# Changing an antibody Fv against an SCP2 domain-containing protein

The target was an SCP2 domain-containing protein from Pullulanibacillus.

Target sequence: MLIEASKEFVDVLAKKTVFEPLYKKRNIVVALKCENEETWIAFHEGQCSILTEKPDTVDVQVAGKATSLRALMDGSERLMLLEAEGRLELNGHLQDLLALESLFLLTGKHSTLFKH

Starting Fv, numbered sequentially along each chain: VH: DVQLQESGPSLVKPSQTLSLTCSVTGDSIEYMAWSWIRKFPGNRLEYMGYVFTDEITDYNPSLKSRISITRDTSKNQYYLDLNSVTTEDTATYYCANWFLDYWGQGTLVTVSA VL: DIVLTQSPATLSVTPGNSVSLSCRASQSVGGYLHWYQQKSHESPRLLIKYAKKLASGIPSRFRGRGRGTRFRLSINSVETEDFGMYFCQQGNNDPYTFGGGTKLEIK

Predicted complex (target, then binder):
């Protein structure tokens, strides 16, 4: 579930160059984790890719139930709303978290990019 | 720390275009969405819209035929154009970030003959 | 458009007492309801985001609750600096809308 959603996310970013300003200068590793699944998305020198092995360091971690991660990744709910309701647990610098939030809102198939 | 400052005319005649500038310091406007809000006499607030990129904007449907929000990343500024104004467009205009936690100080625009 | 109805329109209180302000949405806004304070000649100041998350630098005497259509902002032991206008704002539906405001004034 997470790996397939992560692949869709990376594919959308690769196809829509208008989103590059949100991640072009970021060099971070994001971990997405639910009960029995973890995926890692790396942003490096303007590229976004999925890591096949657990990285040594993670800059941002987002953890919660699969349903909460699906709501985040398909753009149905904002990252910070989900955290405020206790549905996701977040670790990382706020600016990185807000950028990630914007990226999911921009790429999610159920998002209008309006909720805040 | 992000700071926003509105600038533009304080008086506009009916049927003209109201044009305002928001100057942003402390962060680049290239990487986020930026908003315009107005407050009418009588304390009614109206969200007008935002710009993220030249291709991604969102406007209040009540203003959609008259409003344009644009940006110039080289100047770190974004702009409001509101066409065909009437006296009912008299308001204090605010620029703000997308999350609405950083606001400019506001500028009063009066539409009067 | 989602209509946010704030009540009461005016609330008079003696400093030291506690108050509660109401915001009702015409349809569900989930948790996308925010509270702002605005004093005379100032810009709005974010108090509460996502119904219950206290914004940075806001005193803990402010508390938000609610989800869906009914929301409340509570101020425990009102201080003189708290007088002014309070607005709720929904961010769930296009366009964002604001409530009509509650004026908090000294009794």
């Amino acid at each position: 579930m997470l790996i397939e959603a992560s692949k869709e996310f990376v594919d959308v970013l690769a196809k829509k160059t208008v989103f590059e300003p949100l991640y072009k200068k970021r060099n971070i590793v994001v971990a997405l984790k639910c009960e029995n699944e973890e995926t890692w998305i790396a942003f490096h020198e303007g590229q976004c890719s999925i890591l096949t092995e657990k990285p040594d360091t993670v800059d941002v971690q987002v953890a919660g139930k699969a349903t909460s991660l699906r709501a985040l990744m398909d753009g149905s709910e904002r990252l910070m709303l989900l955290e405020a309701e206790g549905r996701l647990e977040l670790n990382g610098h706020l600016q990185d978290l807000l950028a990630l939030e914007s990226l999911f809102l921009l790429t999610g198939k159920h998002s209008t990019l309006f909720k805040h | 720390d992000v700071q926003l400052q509105e600038s533009g005319p304080s008086l506009v005649k009916p049927s003209q275009t109201l044009s305002l500038t928001c100057s942003v310091t402390g962060d680049s406007i290239e990487y986020m969405a930026w908003s315009w809000i107005r407050k009418f006499p009588g304390n009614r607030l109206e969200y007008m819209g935002y710009v993220f990129t030249d291709e991604i904007t969102d406007y209040n449907p009540s203003l959609k035929s008259r409003i344009s929000i644009t940006r110039d990343t080289s100047k770190n500024q974004y702009y409001l154009d509101l066409n065909s104004v009437t006296t009912e467009d008299t308001a204090t205009y605010y620029c703000a970030n997308w999350f609405l936690d950083y606001w400019g100080q506001g500028t009063l625009v009066t539409v009067s003959a | 458009d989602i209509v946010l109805t704030q009540s009461p329109a005016t609330l008079s209180v003696t400093p030291g007492n506690s108050v509660s302000l109401s915001c009702r949405a015409s349809q569900s806004v989930g948790g996308y309801l925010h509270w702002y304070q605005q004093k005379s000649h100032e810009s709005p100041r974010l108090l509460i985001k996502y119904a219950k998350k206290l914004a940075s630098g806001i005193p803990s005497r402010f508390r938000g609750r609610g989800r869906g259509t009914r929301f409340r902002l509570s101020i425990n032991s009102v201080e003189t600096e708290d007088f002014g206008m309070y607005f709720c704002q929904q961010g769930n539906n296009d366009p964002y809308t604001f409530g009509g405001g509650t004026k908090l004034e000294i009794k």

All structures and outcomes here were predicted by computation, and none was tested experimentally.

## VH Tyr31Asp, VH Thr53Ala and VL Tyr32His

This mutant came out far behind the starting baseline in the prediction. VH Tyr31 had touched target Pro21 and hydrogen-bonded to Lys25, while VH Thr53 lay against target Val18. VL Tyr32 had hydrogen-bonded to target Glu77 and the Arg78 backbone, and contacted Leu81, Lys115 and His116. The mutant could not be placed reliably, and no single change could be blamed.

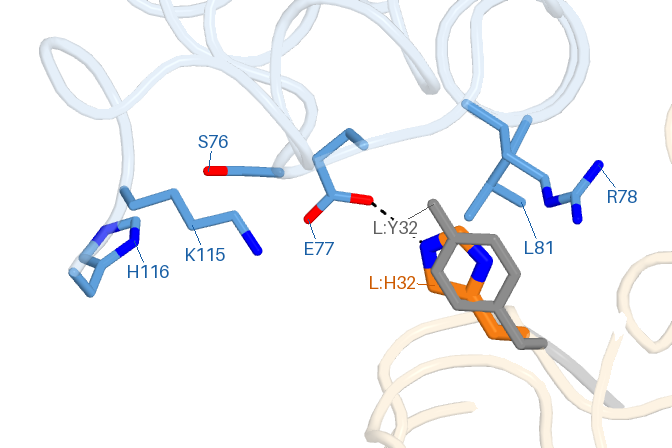
VL Tyr32His, with the old side chain in gray, the new in orange, and target residues including Glu77, Arg78 and Leu81 in blue. The close-ups each come from a single predicted structure, whose polar contacts are dashed; the text counts only contacts that most of the models share.

## VL Tyr50Gln

Glutamine at VL 50 was expected to reduce affinity sharply. The tyrosine had rested on target Met80, Leu81 and Ala84, and without it no dependable binding arrangement emerged. A flexible, polar amide was probably a poor substitute for a broad ring on this hydrophobic patch.

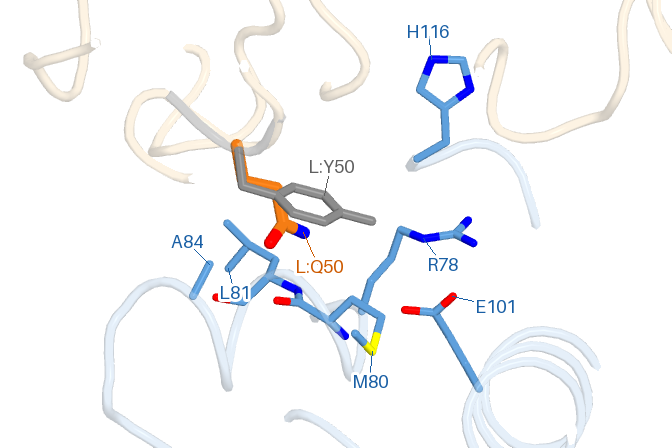
VL Tyr50Gln, overlaid on the baseline pose near target Met80, Leu81 and Ala84.

## VH Asp27Leu, VL Lys52Arg and VL Tyr96Phe

Together, these changes were predicted to tighten binding, and the mutant became the baseline. VH Leu27 reached target Gln95, where aspartate had made no lasting contact. VL Arg52 formed a salt bridge with target Glu85, which lysine had only leaned against. VL Phe96 settled on target Leu113, giving up the tyrosine's contacts with Phe114 and His116, including a backbone hydrogen bond. Nearby, VH Tyr31 shifted from target Pro21 to Leu22 and Arg26. The gain could not be assigned to any one change.

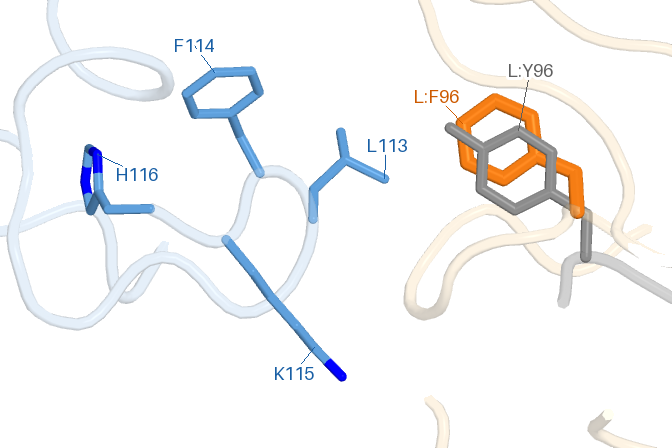
VL Tyr96Phe beside target Leu113, Phe114 and His116.

## VH Ser28Ala, VH Tyr31Arg and VL Gly91Lys

The predicted effect was strongly negative. In the baseline, the backbones of VH Ser28 and VL Gly91 hydrogen-bonded to target Gln95 and Arg78, respectively. The new arginine and lysine put positive charge where target Arg26 and Arg78 had been neighbors, so repulsion or crowding was plausible. With three changes and no trustworthy pose, the cause stayed uncertain.

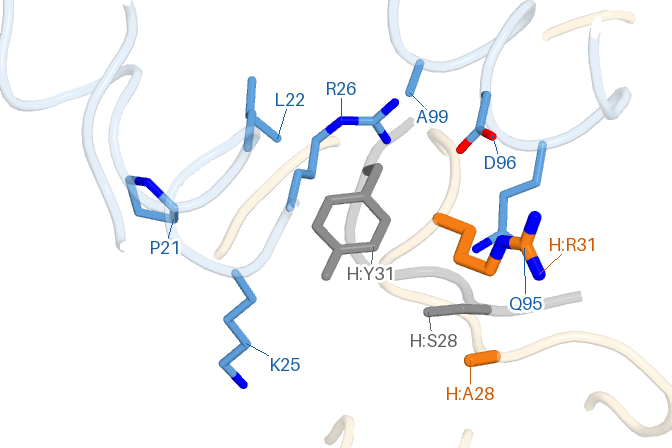
VH Tyr31Arg and VH Ser28Ala, overlaid on the baseline pose near target Leu22, Arg26 and Gln95.

## VH Tyr31Asn

Predicted affinity was essentially unchanged, and the baseline was kept. Asparagine preserved the tyrosine's contacts with target Leu22 and Arg26, reached Ala99 and hydrogen-bonded to Gln95. A ring therefore appeared dispensable here, at least when replaced by a neutral polar group.

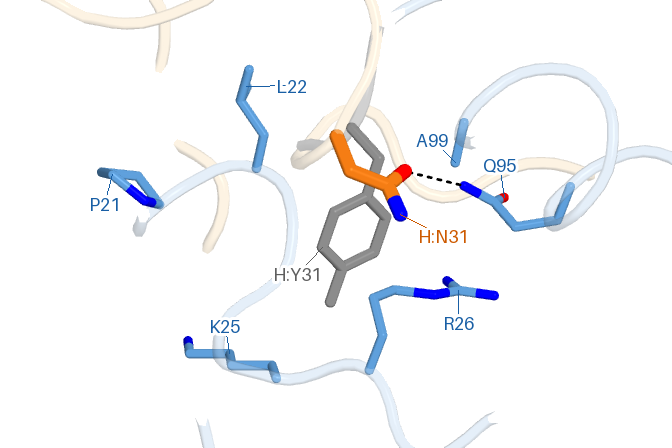
VH Tyr31Asn among target Leu22, Arg26, Gln95 and Ala99.

## VL Gly30Arg

This mutant came out ahead in the prediction and was carried forward. Glycine had offered the target no persistent contact, whereas arginine formed a salt bridge with target Glu77 and a hydrogen bond to the Ser76 backbone. Its long, positive side chain seemed well matched to this acidic loop. VL Tyr50 also gained a hydrogen bond to target Arg78, while VL Gly91 lost one.

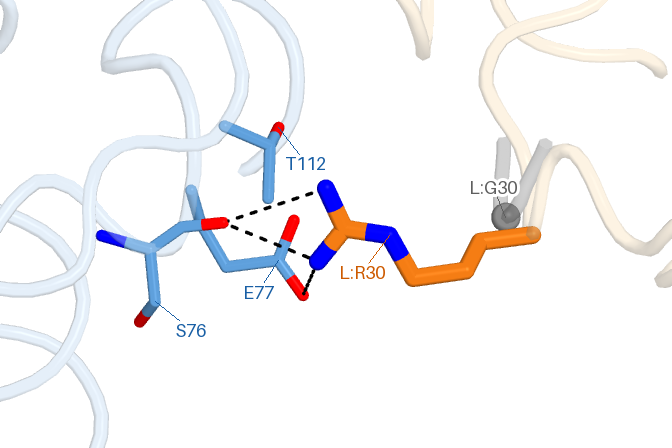
VL Gly30Arg beside target Ser76 and Glu77.

## VH Phe99Asp

The prediction put this mutant about level with the baseline, and it was not adopted. Phenylalanine in CDR-H3 had lain against target Arg78, Leu105 and Leu113. Aspartate traded that packing for a salt bridge with Arg78 but sat close to the like charge of target Glu101. The gains and losses may have cancelled.

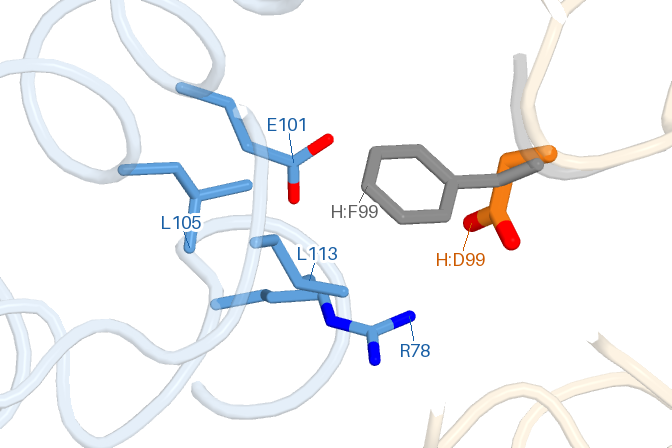
VH Phe99Asp among target Arg78, Glu101, Leu105 and Leu113.

## VL Gly31Ile

Isoleucine here was predicted to bind more weakly, so the baseline stood. It pressed against target Leu81, which glycine had only grazed. However, VL Tyr50 lost its packing with target Arg78 and Met80, and VL Arg67 lost its salt bridge to target Glu85. Although new contacts appeared elsewhere, the branched side chain probably unsettled useful neighbors.

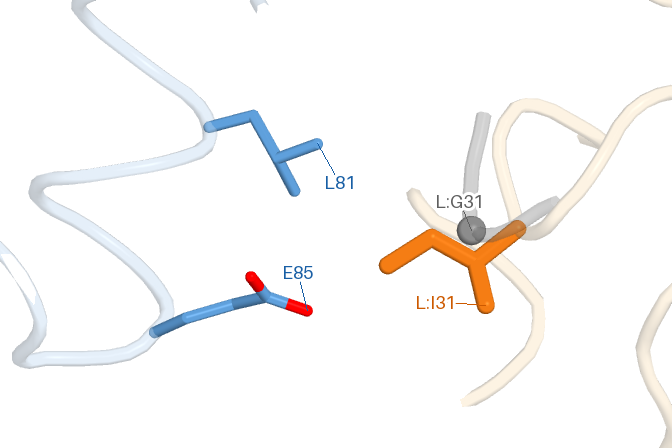
VL Gly31Ile near target Leu81 and Glu85.

## VL Gly31Ala

Alanine at the same position was expected to enhance affinity, and this mutant became the baseline. It only brushed target Leu81 and Glu85, so contacts explained little of the gain. A methyl group may have steadied the loop or filled a small gap without the disturbance seen with isoleucine.

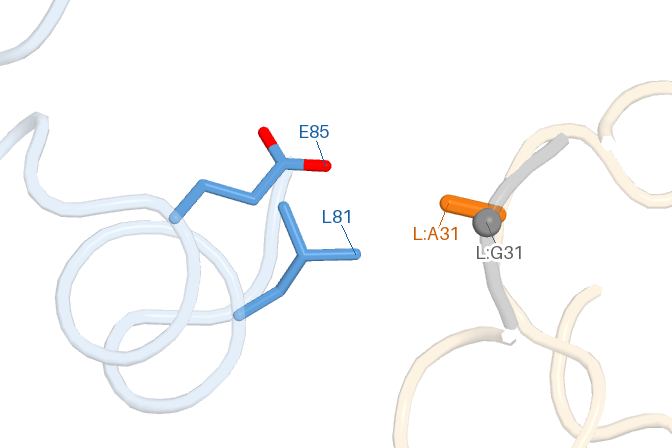
VL Gly31Ala near target Leu81 and Glu85.

## VH Leu27Asn

With asparagine at VH 27, the design fell behind in the prediction, and leucine stayed. Leucine by then touched both target Leu94 and Gln95. Asparagine hydrogen-bonded to Gln95 but lost Leu94, and VH Ser28 lost its own backbone bond to target Gln95. Hydrophobic contact seemed worth more here than the new polar one.

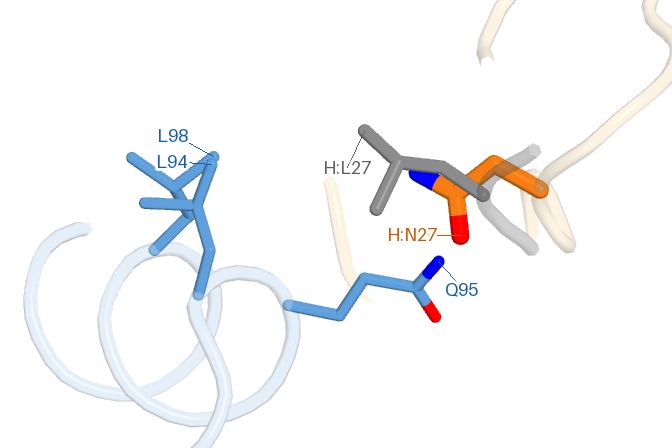
VH Leu27Asn beside target Leu94 and Gln95.

## VH Thr53Ala

Made alone, this change was expected to reduce affinity and was dropped. Threonine in CDR-H2 had fitted against target Pro21 and Leu22, while alanine held no stable contact. It was probably too short to reach that helix.

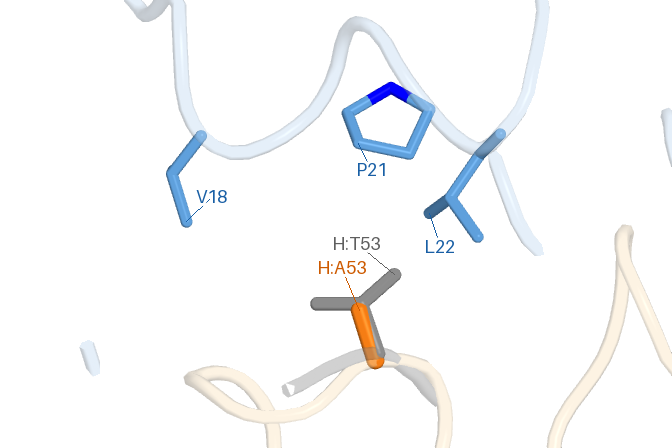
VH Thr53Ala near target Val18, Pro21 and Leu22.

## VH Leu27Asp, VL Arg30Gly and VL Asn92Tyr

This mutant, which restored two starting residues, was predicted to bind much more weakly. Like asparagine before it, VH Asp27 hydrogen-bonded to target Gln95 but lost Leu94. VL Gly30 gave up the bonds to target Ser76 and Glu77, while VL Tyr92 kept the backbone hydrogen bond to target Thr112. The reversions were the likelier causes, given the earlier single changes, but the tyrosine's share was unknown.

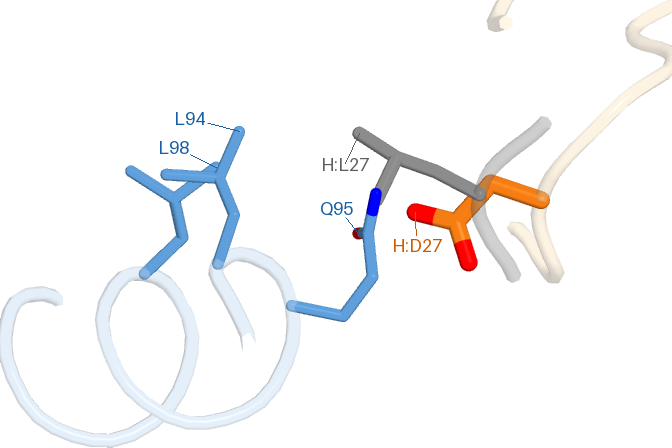
VH Leu27Asp beside target Leu94 and Gln95.

## VH Ile56His, VL Tyr32Phe and VL Asn92Lys

The predicted effect of this combination was heavily negative, and its pose was unreliable. Histidine put a polar ring where VH Ile56 had met hydrophobic target Val18, Phe19 and Phe114. Phenylalanine lacked the hydroxyl of VL Tyr32, which had hydrogen-bonded to target Glu77 and the Arg78 backbone. Lysine added charge at VL 92, beside target Thr112. Any of these could have contributed.

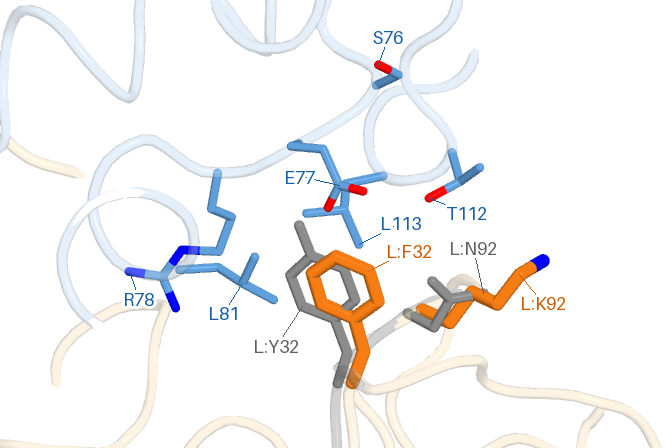
VL Tyr32Phe and VL Asn92Lys, overlaid on the baseline pose near target Glu77, Arg78 and Thr112.

## VL Asp94Arg

The charge reversal came out behind in the prediction and was not retained. Aspartate had only skimmed target Thr112 and Leu113, whereas arginine lay against Leu113 and hydrogen-bonded to its backbone. These added contacts did not explain the decline.

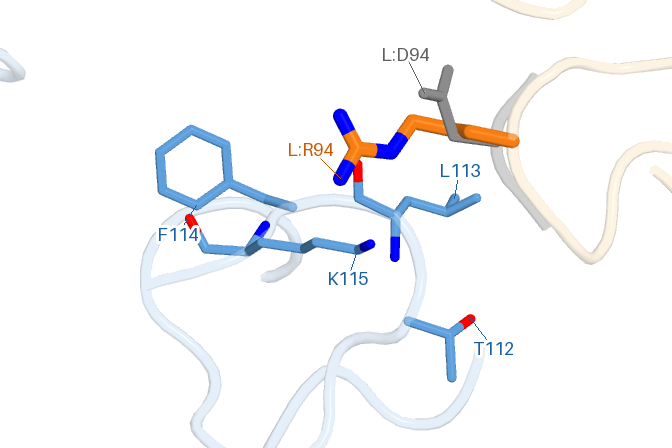
VL Asp94Arg beside target Thr112 and Leu113.

## VH Phe99Tyr

Adding a hydroxyl was predicted to weaken binding, and phenylalanine remained. The ring moved from target Arg78, Leu105 and Leu113 to Leu98 and Glu101, hydrogen-bonding to the latter. VL Tyr50 also lost its hydrogen bond to target Arg78. Like aspartate, tyrosine surrendered the original packing, but it had no salt bridge to compensate, which may explain their different outcomes.

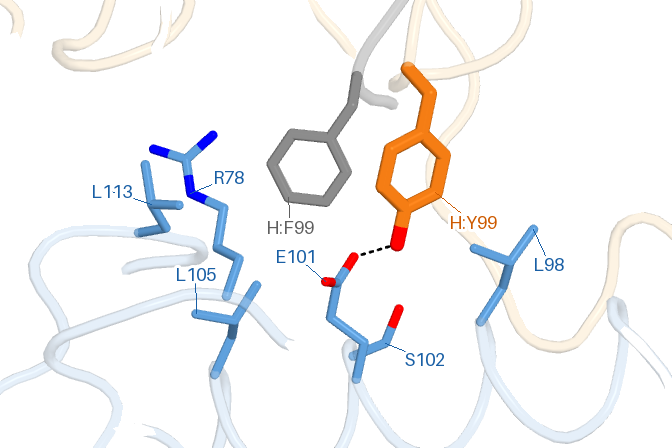
VH Phe99Tyr among target Arg78, Leu98, Glu101, Leu105 and Leu113.

## The final design

The best design carried VH Asp27Leu with VL Gly30Arg, Gly31Ala, Lys52Arg and Tyr96Phe. It came out far ahead of the starting Fv in the prediction, with a confidently modelled interface.

Final sequence: VH: DVQLQESGPSLVKPSQTLSLTCSVTGLSIEYMAWSWIRKFPGNRLEYMGYVFTDEITDYNPSLKSRISITRDTSKNQYYLDLNSVTTEDTATYYCANWFLDYWGQGTLVTVSA VL: DIVLTQSPATLSVTPGNSVSLSCRASQSVRAYLHWYQQKSHESPRLLIKYARKLASGIPSRFRGRGRGTRFRLSINSVETEDFGMYFCQQGNNDPFTFGGGTKLEIK

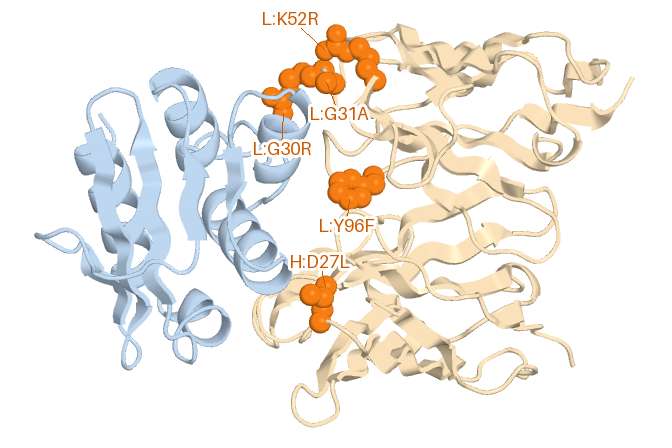
The final complex, with the target pale blue, the Fv pale orange, and side chains that differ from the start as orange spheres.

## What the target wants from a binder

The predictions favored nonpolar surface against the target's hydrophobic patches: VL Tyr50 on Met80, Leu81 and Ala84, VH Leu27 on Leu94, and VH Thr53 on Pro21 and Leu22. VH Phe52, VH Ile56 and VL Phe96 also covered hydrophobic target residues, though none was tested alone.

They also favored positive partners for the target's glutamates. VL Arg30 at Glu77 had the clearest support, while VL Arg52 and Arg67 paired with Glu85. VL Tyr32 bonded to the target's Glu77–Arg78 loop and seemed worth keeping, although it was only changed in combinations.

VL 31 did best with alanine, VH 31 tolerated asparagine, and VH 99 accepted phenylalanine or aspartate. The predictions argued against glutamine at VL 50, branched bulk at VL 31, small polar residues at VH 27, alanine at VH 53, tyrosine at VH 99 and arginine at VL 94. A new hydrogen bond was a poor guide by itself, especially when it came at the cost of existing packing.